An antibody Fv against the PerC transcriptional activator

The antibody covers a helical surface of the PerC transcriptional activator from Lonepinella koalarum, where acidic and basic side chains lie among alanines, isoleucines, a histidine and a tryptophan. All structures and outcomes here come from computation, with nothing measured by experiment.

Target: MTTKKPTSIEDKARYRHWSEIASDAEKQGDYRTAAEAWNSAMHCANLKNQEWCAGRREFCERMIKRPFRG

Starting design: VH: QVQLVESGGGVVQPGRSLRLSCAASGFTISTYSMHWVRQAPGKGLEWVAVIYYDEDFKYYADSVKGRFTISRDNSKNTLYLQMNSLRAEDTAVYYCARIRILIYRSGSSSAIWGQGTMVTVSS VL: DIQMTQSPSTLSASVGDRVTITCRASQSVSNWLAWYQQKPGKAPKLLIYKASNLASGVPLRFSGSGSGTEFTLTISSLQPDDFATYYCQQYYSRMTFGQGTKVEIK

Backbone model:
């Protein structure tokens, strides 16, 4: 009876998967990987979390281009 | 030293239940997402289940959903897999694992696996 | 699910040989691919993550390449310690593993 489209449970699992990868990469200073993972997290997030992921990705992209000195 | 040790495997008949345990040492299990992965004899690896640190959210492979339950007891630093309605195709070595694909380069283990516990489901 | 297919299933090689193992995905996994080494009676050990990054403590003779649907693990000069089975694993959508490649030393 169920369709093959992702369920909300699957979206919640994917979000946790990608946000863990993104957070780990960010903490290690791997901002390229973090930005990619935040982007993936955003595609399976609710509206609030989409805004959060977009902000984190933008931060990571700035760090790639202009590393913070300090 | 970080270590995972599985136990609770054995030989059981189809339709029966087993509970696997995975004792963690050297790290706090509640701060990590934890996985079960199995390997049928002579076969490759198959992911089974995950419990995320975030609210203990649980997610299962389609092959075990509805029959298996992943859980943990943080006071005992132990991960569990309750396996119900066992089938012959569930026969495998079961590994618990802390899988963090991104590697911190210095001294940290990126993926920590136990030695596995064998589950055999046969008449 | 994304199916992962490895080739060859088994290979025999001598110490010093260059060994190449290929992994193909049924659909793009971008670069979200890992390689594991597993020795008999032991749990898998992570070798490569994100297609080409060496995991901590992994010898430099191991390297990974590829993106999208085709990936390669290379051992530049096979050592006795490298006798094992190797698995690719995608982590783009859930986790799926290749069926494994057994490397036997002649």
């Amino acid at each position: 009876m169920t369709t093959k489209k992702p369920t909300s449970i699957e979206d919640k699992a994917r979000y946790r998967h990608w946000s863990e990868i993104a957070s780990d990469a960010e903490k290690q200073g791997d901002y390229r990987t973090a930005a990619e993972a935040w982007n993936s997290a955003m595609h399976c997030a609710n509206l609030k979390n989409q805004e959060w992921c977009a902000g984190r990705r933008e931060f990571c992209e700035r760090m790639i281009k202009r590393p913070f000195r300090g | 030293q970080v270590q995972l040790v599985e136990s609770g495997g054995g030989v059981v008949q189809p339709g029966r239940s087993l509970r696997l345990s995975c004792a963690a040492s050297g790290f706090t299990i509640s701060t990590y997402s934890m996985h079960w992965v199995r390997q049928a004899p002579g076969k490759g690896l198959e992911w089974v289940a995950v419990i995320y640190y975030d609210e203990d959210f649980k997610y299962y492979a389609d092959s075990v959903k509805g029959r298996f339950t992943i859980s943990r007891d943080n006071s005992k630093n132990t991960l569990y897999l309750q396996m119900n309605s066992l089938r012959a195709e569930d026969t495998a070595v079961y590994y618990c694992a802390r899988i963090r694909i991104l590697i911190y380069r210095s001294g940290s283990s990126s993926a920590i696996w136990g030695q596995g516990t064998m589950v055999t489901v046969s008449s | 699910d994304i199916q992962m297919t490895q080739s060859p299933s088994t290979l025999s090689a001598s110490v010093g040989d260059r060994v190449t193992i290929t992994c193909r995905a049924s659909q793009s996994v971008s670069n979200w691919l890992a390689w594991y080494q597993q020795k008999p009676g032991k749990a898998p050990k992570l070798l490569i993550y994100k297609a080409s990054n060496l995991a901590s403590g992994v010898p430099l003779r191991f390297s990974g390449s590829g993106s999208g649907t085709e990936f390669t693990l290379t051992i530049s000069s096979l050592q006795p310690d490298d006798f094992a089975t190797y698995y690719c694993q995608q982590y783009y959508s859930r986790m799926t593993f290749g069926q494994g490649t057994k490397v036997e030393i002649k």

Numbering runs sequentially along each chain. Antibody residues are marked heavy or light, and the rest belong to the target. At the start, heavy CDR2 lies over I9 through R16, heavy CDR1 meets E20, and heavy CDR3 reaches the region around D24 and Q28. The light chain's partners include E10, H17, W18, T33 and E36.

What happens when light Y92→N and light R94→L are made together in CDR3? The mutant ranks higher, and both mutations are carried forward. Light R94 gives up a salt bridge with E10, and the leucine rests against A13, R14 and H17. Light 92 only grazes the target before and after, while heavy L102 loses contact with A25. Nonpolar packing may suit this patch better than an ion pair, though neither mutation is tested alone.

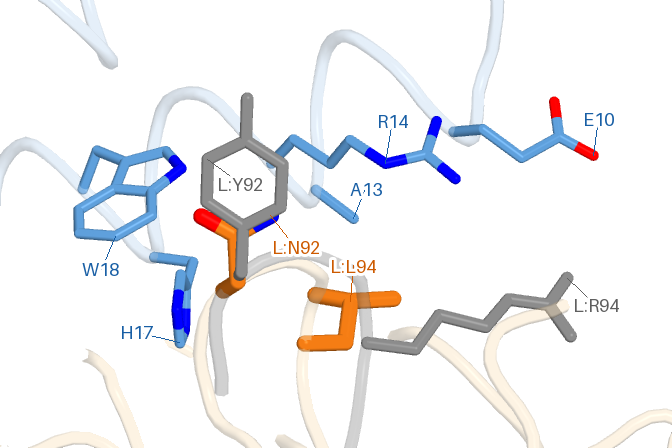
Light R94→L and Y92→N near E10, A13, R14, H17 and W18, with old side chains gray, new ones orange and target residues blue. Throughout, dashed lines are the polar contacts of just the one model drawn; the description keeps to bonds found in a majority of the models.

How about heavy S33→F in CDR1 with heavy L102→V in CDR3? This is a far poorer predicted binder, and it is dropped. The serine had hydrogen-bonded to E20, and the leucine had a backbone hydrogen bond with Q28. The mutant cannot be placed reliably on the target, so crowding of E20 by the ring is only a guess.

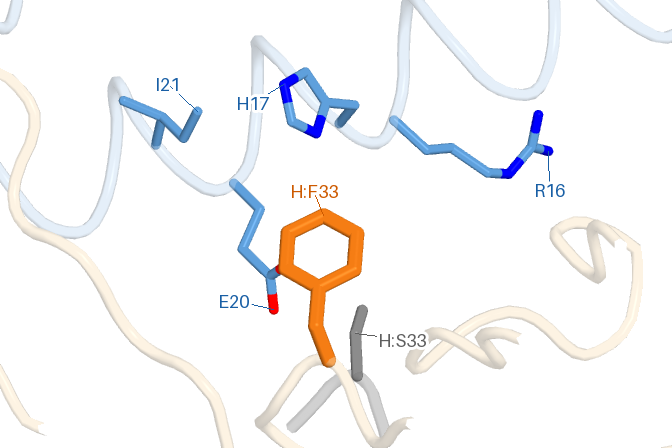
Heavy S33→F, laid onto the earlier design's pose, beside R16, H17, E20 and I21.

Where do heavy L102→R and light S93→H leave the design? It ranks lower, so neither stays. The arginine trades the backbone bond with Q28 for packing there and a salt bridge with D24. The histidine keeps the serine's hydrogen bond to R14, leans on that residue and adds a bond to E10. These apparent gains do not explain the result.

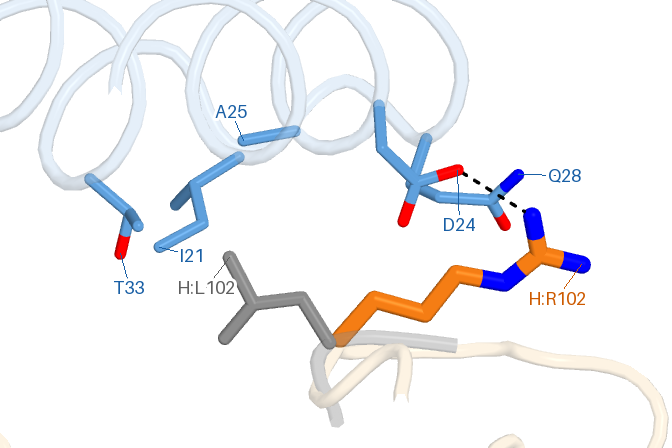
Heavy L102→R among I21, D24, A25, Q28 and T33.

What does heavy Y32→R do in CDR1? It gives a better predicted binder, which becomes the best design so far. The tyrosine only brushed E20, whereas the arginine lies along it and forms a salt bridge with D24. These two acids sit about a helical turn apart, and a long, positive side chain seems well matched to the pair.

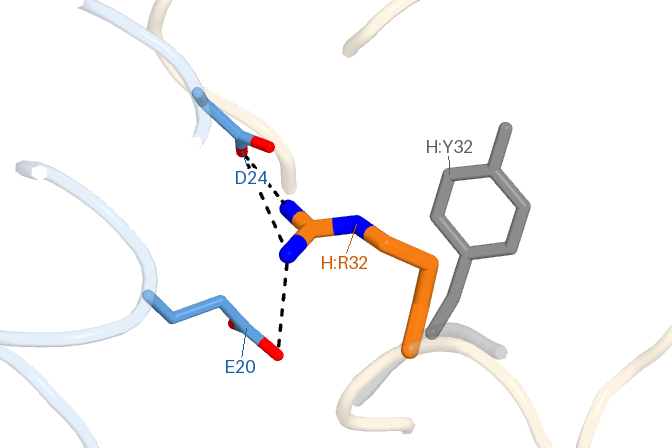
Heavy Y32→R beside E20 and D24.

And if heavy Y52→V in CDR2 comes with heavy L102→A? The mutant ranks far lower and is set aside. The tyrosine had covered R16 and H17, and the leucine, in the best design so far, meets D24, A25 and T33. No dependable model of the new complex emerges. Shrinking both side chains plausibly removes too much packing, but their shares cannot be separated.

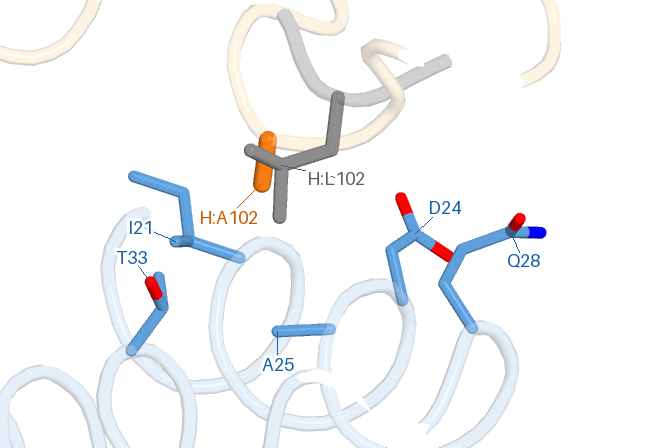
Heavy L102→A with I21, D24, A25, Q28 and T33.

Does heavy I103→N change anything? The ranking is about the same, and the isoleucine stays. It makes only glancing contact with Q28, and the asparagine finds no lasting partner, which suggests that little depends on either side chain.

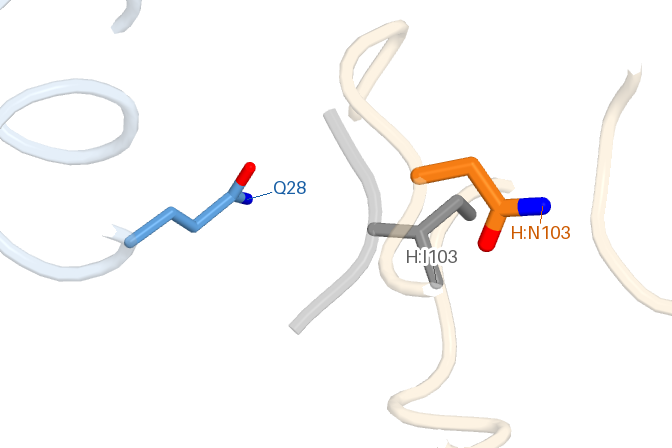
Heavy I103→N near Q28.

What of heavy G107→P, further along CDR3? This mutant ranks about level and is not adopted. Neither residue holds a contact with the target. Elsewhere, a backbone hydrogen bond between heavy D54 and R16 disappears without evident cost.

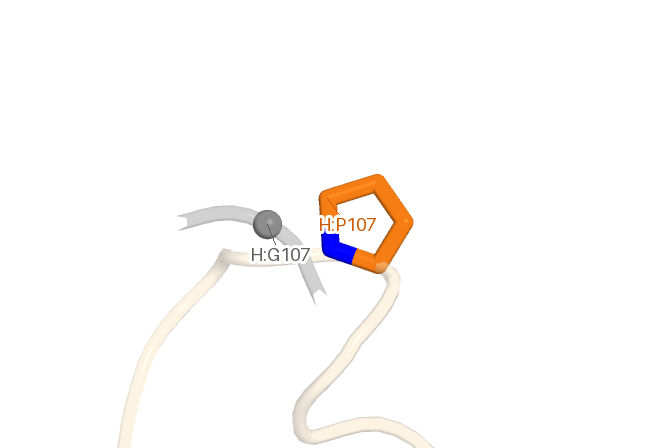
Heavy G107→P, with no target residue close enough to draw.

How does heavy R32→Y fare alongside light W32→F in CDR1? The pair makes a poorer predicted binder and is discarded. Restoring the tyrosine removes the arginine's contacts with E20 and D24. The smaller light-chain ring keeps W18 and T33 but exchanges I21 for E36, and among other shifts light K50 loses its salt bridge with E36. Undoing the earlier gain probably contributes, leaving the phenylalanine's own effect uncertain.

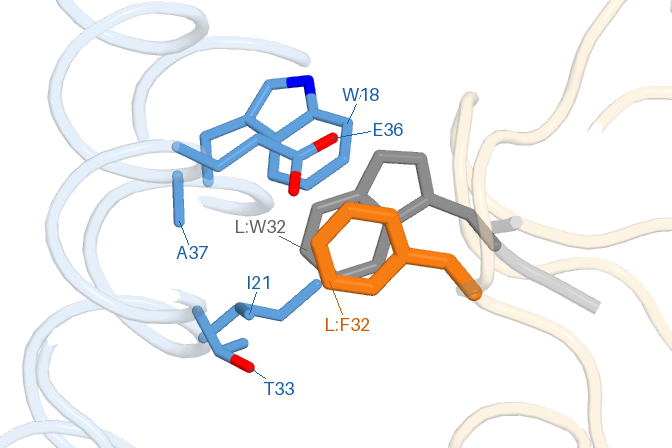
Light W32→F among W18, I21, T33, E36 and A37.

What comes of combining heavy I101→F with heavy G107→P? The combination ranks higher, and both join the best design so far. Neither position touches the target steadily, before or after, and light W32 loses contact with I21, so the contacts offer no explanation. Since the proline alone made little difference, the phenylalanine appears to matter, by itself or with the proline, perhaps by shaping the loop.

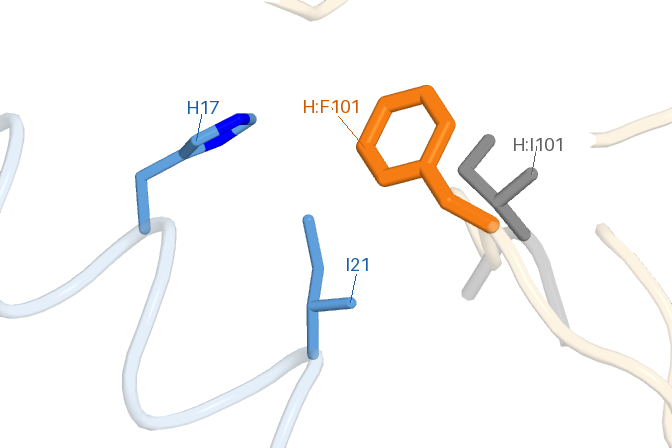
Heavy I101→F, shown with H17 and I21.

Do light V29→I and light Y91→F move the ranking? It stays about where it was, and neither is kept. Light 29 has no stable contact with the target in either form. At light 91, phenylalanine preserves the backbone hydrogen bond with H17 and the packing against I21. Heavy L102 meanwhile shifts from D24 toward I21 and T33.

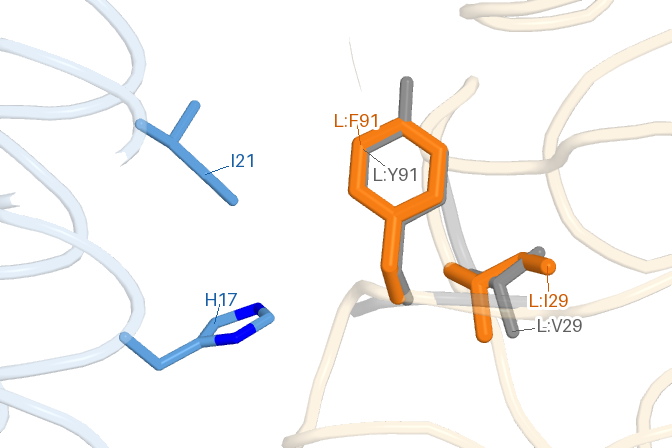
Light Y91→F and V29→I, shown with H17 and I21.

What follows from heavy R32→L with heavy F101→S? Predicted binding is poorer, so arginine and phenylalanine remain. The leucine scarcely reaches E20 and cannot form the salt bridge with D24, although it does remove a positive charge from beside K27. The serine, like the phenylalanine, has no regular target partner. Losing the salt bridge is a likely cost, and an altered loop could be another.

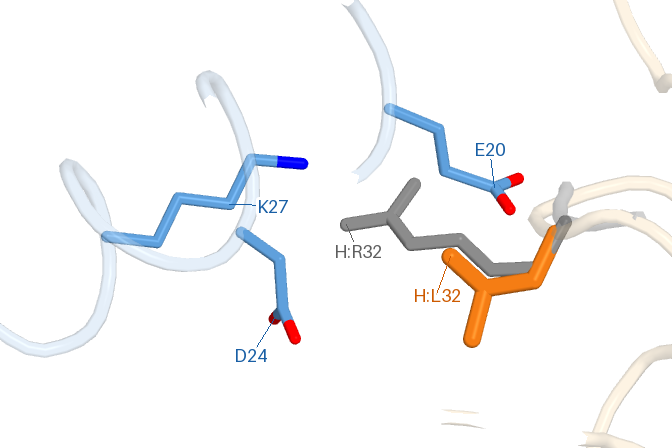
Heavy R32→L beside E20, D24 and K27.

How does heavy I103→N behave now that its loop carries heavy F101 and P107? Again the rank is essentially unchanged, and the mutation is left out. This time a backbone hydrogen bond with Q28 replaces the isoleucine's faint touch, showing that an added bond need not improve a design.

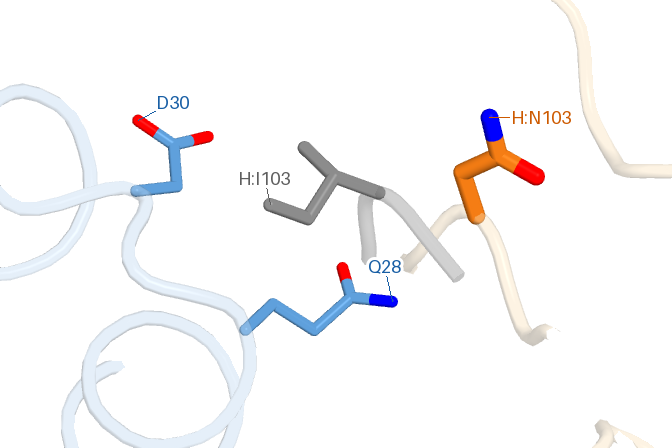
Heavy I103→N near Q28 and D30.

Which way does the design go with heavy Y59→I and heavy Y104→F? It ranks lower, and both tyrosines are retained. Heavy Y59 spans I9, E10 and A13, while the isoleucine misses I9, and heavy F57 and light L94 both lose A13. The phenylalanine settles against D24 and Q28, where the tyrosine only skimmed Q28. Thinner packing around I9 and A13 may outweigh this and other added contacts, though neither mutation is isolated.

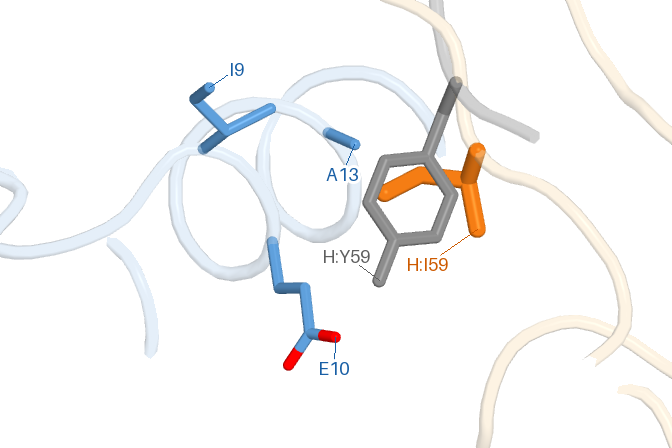
Heavy Y59→I with I9, E10 and A13.

What about light Y91→F on its own? The mutant is a comparable predicted binder and is not taken up. The backbone bond with H17 and the contact with I21 persist, and heavy L102 again moves from D24 to I21 and T33. The tyrosine's hydroxyl therefore looks dispensable.

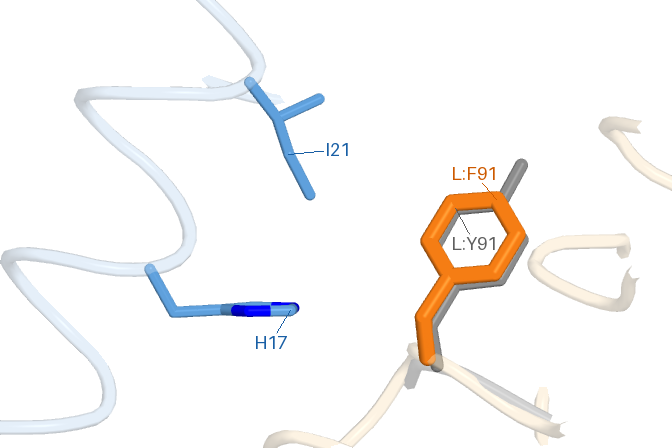
Light Y91→F beside H17 and I21.

What is the effect of heavy S33→W together with heavy I103→W? The design ranks far lower, and both are rejected. The serine had hydrogen bonds with E20 and the isoleucine hardly met Q28, but the mutant yields no trustworthy arrangement to compare. Both mutants with a large ring at heavy 33 fare very badly, suggesting limited room there, though each carries a second mutation.

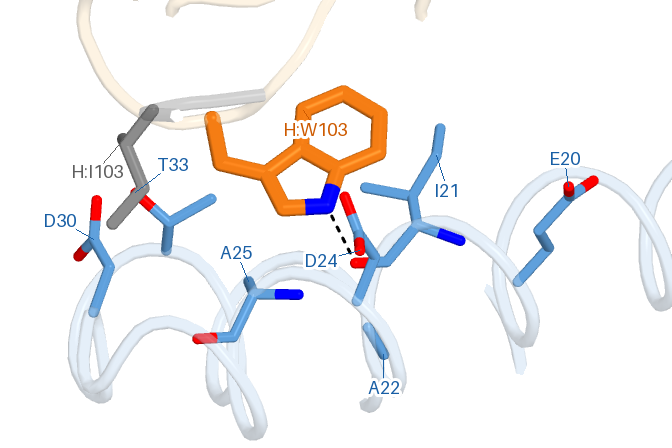
Heavy I103→W, shown with target residues including E20, I21, D24, A25 and T33.

The best design overall carries light Y92→N and R94→L with heavy Y32→R, I101→F and G107→P. It ranks far higher than the start, and its interface is predicted with confidence.

Final design: VH: QVQLVESGGGVVQPGRSLRLSCAASGFTISTRSMHWVRQAPGKGLEWVAVIYYDEDFKYYADSVKGRFTISRDNSKNTLYLQMNSLRAEDTAVYYCARIRFLIYRSPSSSAIWGQGTMVTVSS VL: DIQMTQSPSTLSASVGDRVTITCRASQSVSNWLAWYQQKPGKAPKLLIYKASNLASGVPLRFSGSGSGTEFTLTISSLQPDDFATYYCQQYNSLMTFGQGTKVEIK

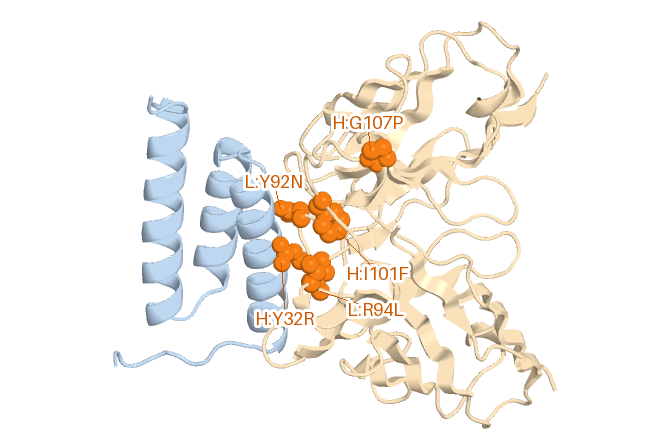
The whole final complex, with the target pale blue, the binder pale orange and side chains that differ from the start as orange spheres.

So what does this target want from a binder? Most clearly, the predictions favor a long, positive side chain at heavy 32, facing E20 and D24. Beside it they appear to favor a small hydrogen-bonding residue at heavy 33. The preferred design lays aromatic heavy Y52, F57 and Y59 over the stretch from I9 to H17, while acidic heavy D54 and E55 pair with R16. Nonpolar light L94 covers A13 and H17, light W32 meets W18, T33 and E36, and light K50 pairs with E36. Either tyrosine or phenylalanine serves at light 91 against I21.

In heavy CDR3, the predictions favor keeping leucine at heavy 102, along with heavy F101 and P107, which may act indirectly. They argue against bulky rings at heavy 33, smaller aliphatic replacements for heavy Y52 and Y59, and loss of the charge at heavy 32, although these warnings rest mostly on paired mutations.